Researcher: This site on a bacterial CoA-binding domain-containing protein mixes nonpolar side chains with exposed arginines. How can a minibinder cover the greasy patches while accommodating the charges?

The target is: MGEAWGEVDTIRRVLALRGTWAVVGLSENPGRAAYGVAAFLRRHGVRIVPVHPDAPTVHGEQGYGSLADIPFPVDVVDVFRRSEAAGAVADEAVAIGAKAVWFQLGVVDEDAYARTTAAGLDMVMDRCPAIEWAANGPR

The starting binder is: DEEDEYEGYAGNYELSPEEIRELEAYIRSELPGISEEELAEQMRIYTAYYPRYVRERILGRSSFFQ

Modeller: Every judgement of binding here comes from computed structures and scores, not experiments. Each trial is compared with the reference, the best design so far, and all replacements are in the binder.

Researcher: What does E3→H + Y49→W + Y53→W do?

Modeller: It ranks lower. H3 gains a hydrogen bond to target R81, and W53 still meets target L105. W49 shifts to target G36 and V37, losing tyrosine's contacts along P30 to A33, including a hydrogen bond. That loss may matter, but the replacements cannot be separated.

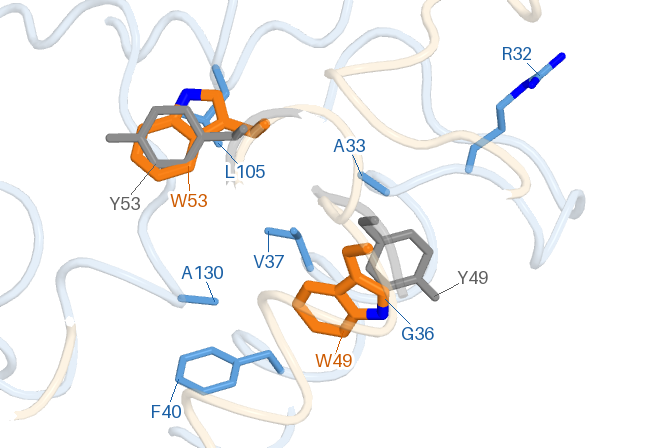
Y49→W and Y53→W near target A33, G36, V37 and L105, with old side chains gray, new ones orange and the target blue. Throughout, dashed lines are the polar contacts of just the one model drawn; a bond that most other predictions lack is treated as absent in the text.

Researcher: And D4→Y, in the N-terminal loop?

Modeller: Predicted affinity is about the same. The aspartate has no stable partner here, whereas tyrosine reaches target G25, H52, P53 and R81. Losses elsewhere, including binder E41's hydrogen bond to target H44, may offset this.

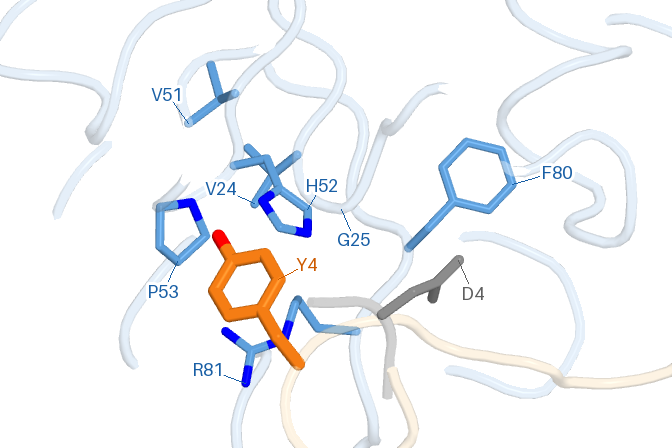
D4→Y beside target G25, H52, P53 and R81.

Researcher: How about Y46→Q, in the second helix?

Modeller: The modelled interface improves, making this the reference. Both side chains lie against target I131, but binder Y53 now reaches it too, and binder R57 forms a salt bridge with target D126. The slimmer glutamine may let its neighbours settle closer.

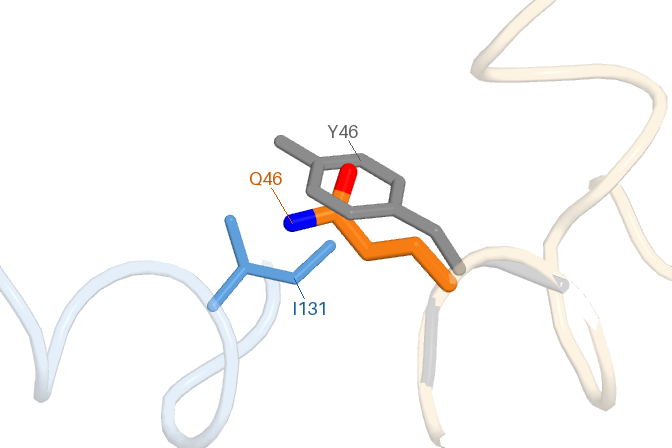
Y46→Q next to target I131.

Researcher: What follows from the loop replacement Y6→L?

Modeller: The ranking holds level, and the reference stays. Leucine keeps target F80 and R81 but gives up Q104, V107 and the hydrogen bond to L105. A new backbone bond to F80, plus bonds from binder E5 to target S27 and H52, may compensate.

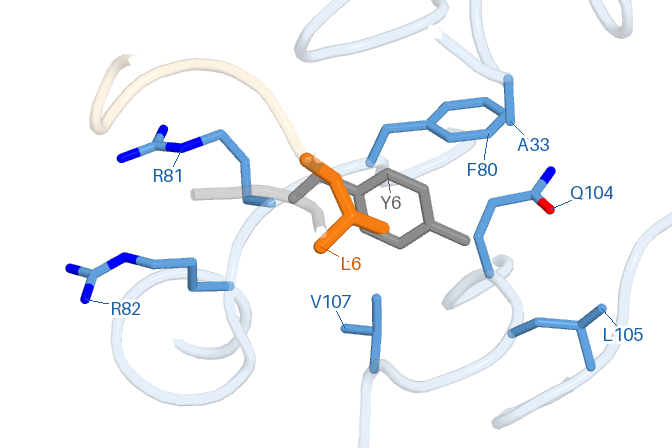
Y6→L among target F80, R81, Q104, L105 and V107.

Researcher: And Y9→F, further along that loop?

Modeller: It scores about equally. Either ring rests on target L105 and G106, so the hydroxyl appears dispensable.

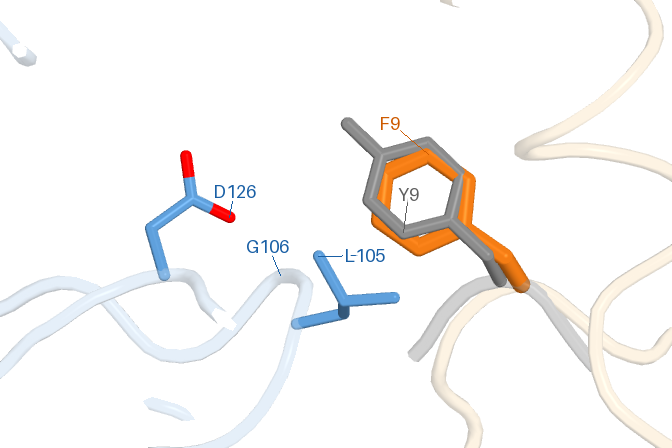
Y9→F beside target L105 and G106.

Researcher: What about Y50→F, just past the second helix?

Modeller: This design is more likely to bind, by the model, and becomes the reference. The ring loses its hydrogen bond to target Q104 and its contact with I131, but keeps A33, L105 and C128 and now nestles against V37 and Q104. This largely nonpolar pocket probably suits a ring with no hydroxyl to strip of water.

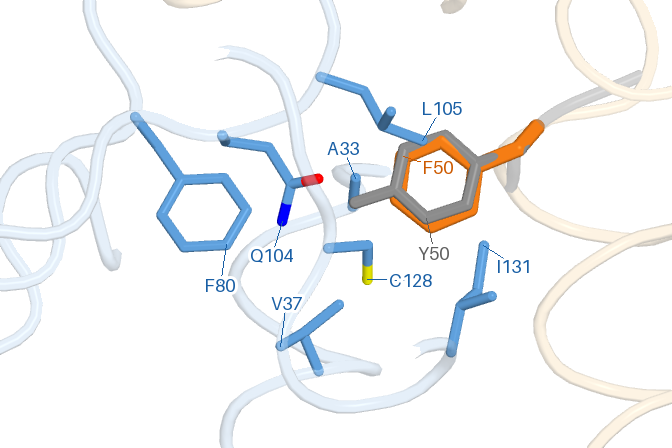
Y50→F among target A33, V37, Q104, L105 and C128.

Researcher: How does Y9→M + R44→F + I45→V fare?

Modeller: It is superior by the score and is carried forward. M9 lets go of target G106 but stays on L105, adding a hydrogen bond between their backbones. Neither residue at binder position 44 holds a lasting contact, and V45 only grazes target F40, where isoleucine sat firmly. Flexible methionine may help the backbones pair, though no single replacement can take the credit.

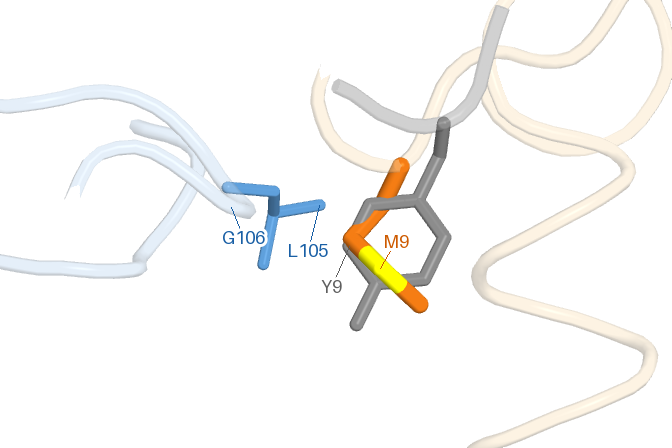
Y9→M beside target L105 and G106.

Researcher: And the loop combination E3→S + E5→D + M9→V?

Modeller: Predicted affinity is far lower. S3 loses a backbone hydrogen bond to target R82, D5 switches its salt bridge from target R32 to R82, and V9 leaves target L105 for R32. Binder D4, which grips R82 in the reference, is dislodged. The whole loop seems to slip out of register.

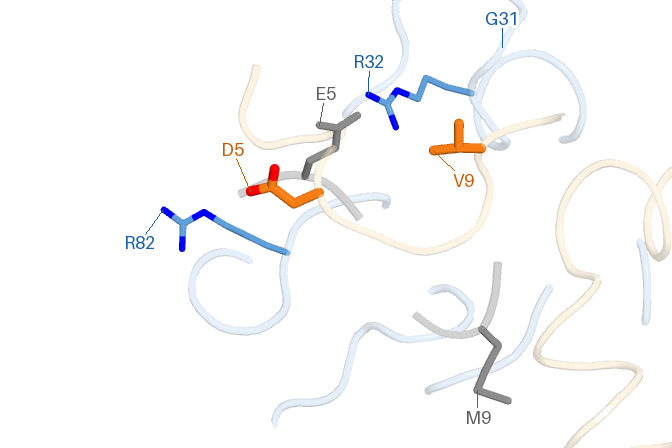
M9→V and E5→D near target G31, R32 and R82, with the old binder laid onto the new pose.

Researcher: What does D4→E do alone?

Modeller: It ranks much lower, and the model cannot place the binder reliably. In the reference, D4 touches target A85 and holds R82 through both a salt bridge and a backbone hydrogen bond. Glutamate keeps the charge, so its extra length may be the trouble. Tyrosine was tolerated here, but before these contacts formed.

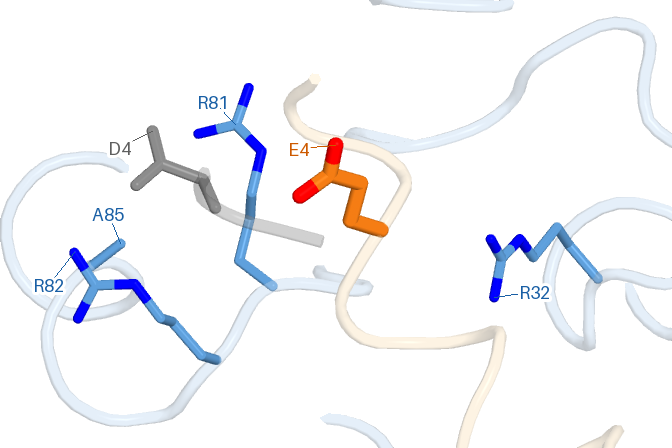
D4→E near target R82 and A85, with the variant laid onto the earlier design's pose.

Researcher: How about E3→A + E5→V + Q46→L?

Modeller: The modelled interface deteriorates. A3 drops the bond to target R82, and V5 touches target R32 without the salt bridge. L46 meets target I131 just as glutamine does. Removing acids near arginines is a plausible cause, though not an isolated one.

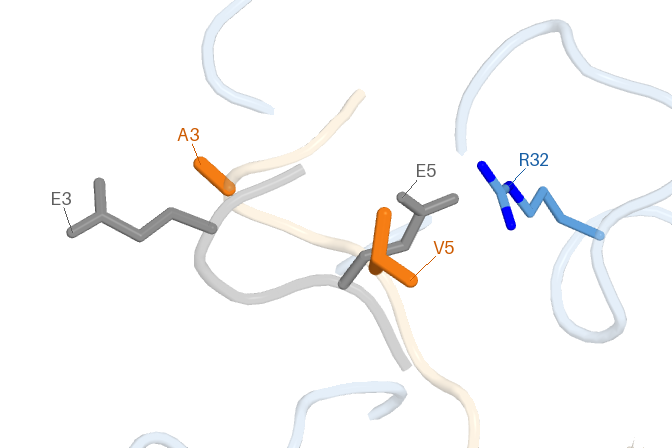
E5→V and E3→A, shown with target R32.

Researcher: And E3→D?

Modeller: The score is essentially unchanged. Aspartate merely brushes target R82, so the backbone bond made by E3 seems inessential, at least while the charge remains.

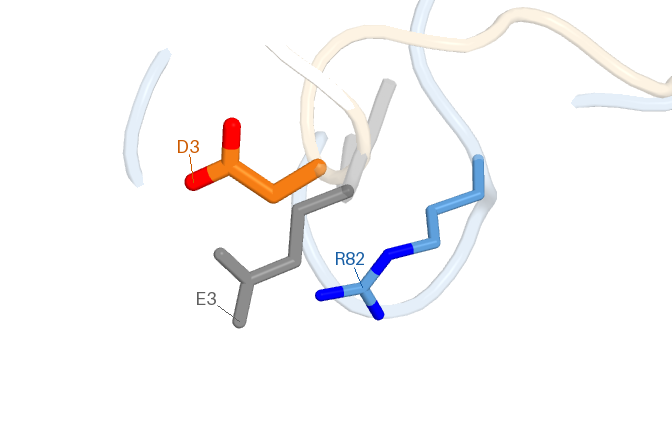
E3→D beside target R82.

Researcher: What comes of E3→A + Y6→F + R57→M?

Modeller: The design is far less likely to bind, by the model, and its placement is uncertain. F6 lacks the hydroxyl that presumably bonds to the backbone of target L105, and M57, in the third helix, cannot form a salt bridge with target D126. A3 appeared earlier with a milder penalty, which casts suspicion on the other replacements without singling one out.

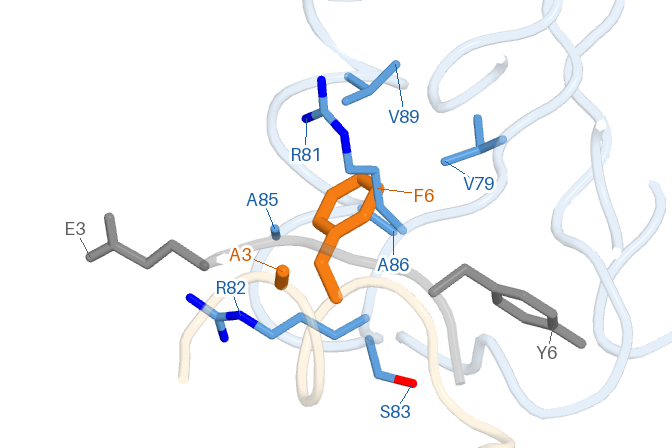
Y6→F and E3→A near target R81, R82 and A85, with the variant laid onto the earlier design's pose.

Researcher: And Y53→L, also in the third helix?

Modeller: It is markedly inferior by the score, with no dependable docking arrangement. Tyrosine spans target L105 and I131, and leucine may be too short to cover both.

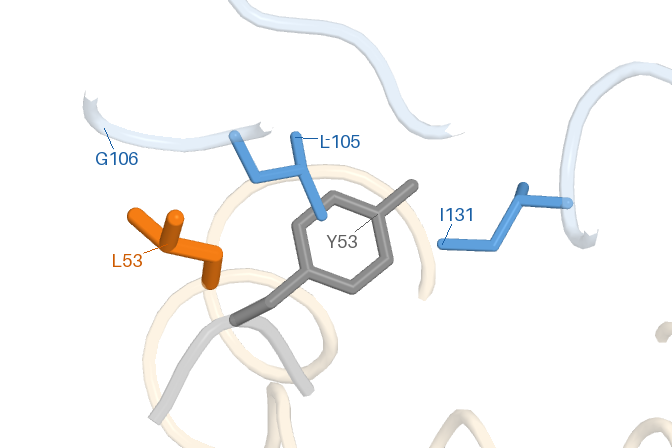
Y53→L near target L105, G106 and I131.

Researcher: What about E3→Q + L31→M + E41→D?

Modeller: The ranking falls steeply, and the binding position is unresolved. In the reference, E3 bonds to target R82, loop residue L31 covers target A134 and A135, and E41 in the second helix engages target F40, R43 and H44. Aspartate might not reach as far, but any of these replacements could be responsible.

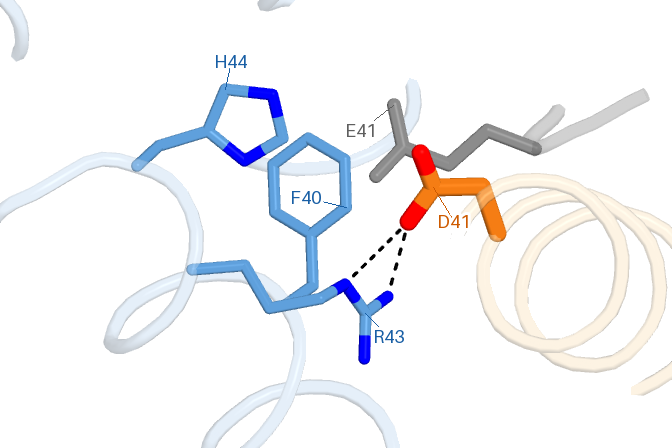
E41→D beside target F40, R43 and H44.

Researcher: How does F50→I compare?

Modeller: Predicted affinity is much lower, and no trustworthy complex emerges. Isoleucine is nonpolar too, but its branched shape probably cannot fill the space between target A33, V37, L105 and C128 as either aromatic ring does.

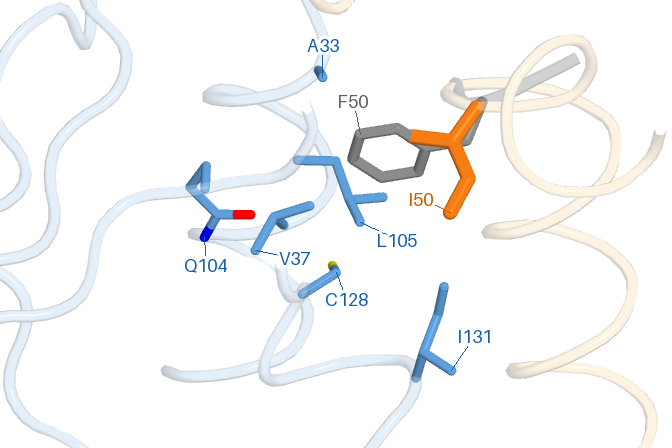
F50→I among target A33, V37, L105 and C128.

Researcher: And D1→E, at the N-terminus?

Modeller: It ranks about the same. Neither acid holds on to the target, which fits a free chain end.

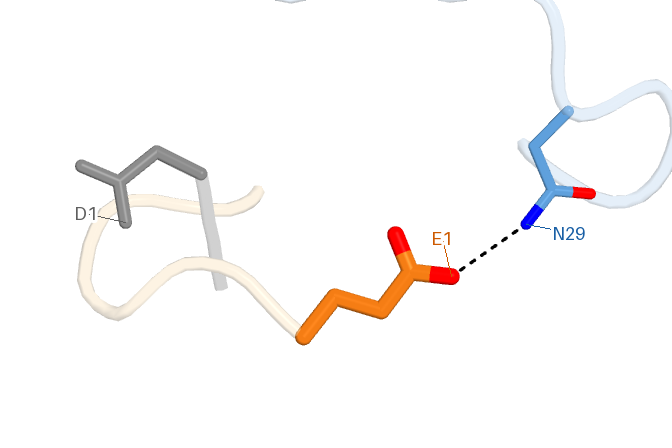
D1→E near target N29, with the old binder laid onto the new pose.

Researcher: Which design comes out best overall?

Modeller: The one carrying Y9→M + R44→F + I45→V + Y46→Q + Y50→F. It ranks far higher than the start, and its interface is predicted with confidence.

Its sequence is: DEEDEYEGMAGNYELSPEEIRELEAYIRSELPGISEEELAEQMFVQTAYFPRYVRERILGRSSFFQ

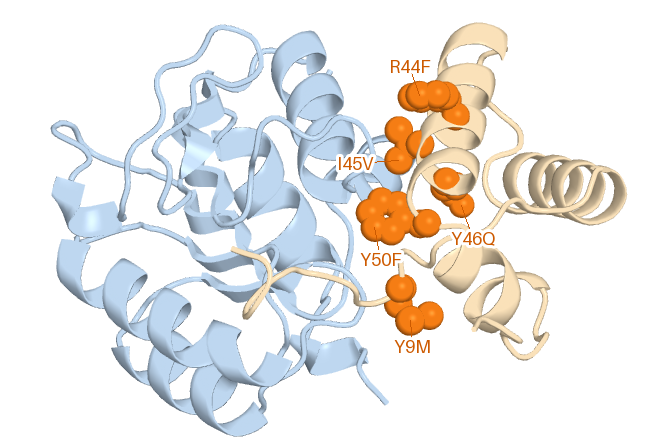
The final complex, with the target pale blue, the binder pale orange and side chains that differ from the start as orange spheres.

Researcher: So what does this target want from a binder?

Modeller: The predictions favor aromatic rings on its nonpolar centre: phenylalanine at binder position 50, against target A33, V37, L105 and C128, and tyrosine at 53, across target L105 and I131. Beside them, glutamine does better than tyrosine at binder position 46.

Around that centre, the best model pairs binder acids with target arginines, D4 with R82, E5 with R32 and E41 with R43, while binder R57 meets target D126. Binder Y6 and M9 hold the backbone of target L105, Y49 bonds to target P30, and L31 and Q42 cover target A134. Most of these were never varied alone in this design, so their individual worth is less certain.

The predictions argue against swapping the rings at binder positions 50 and 53 for leucine-like side chains, lengthening D4 once it holds target R82, and, more tentatively, stripping acids from the N-terminal loop. Even a replacement that preserves charge or greasiness can fare badly here if its reach or shape differs.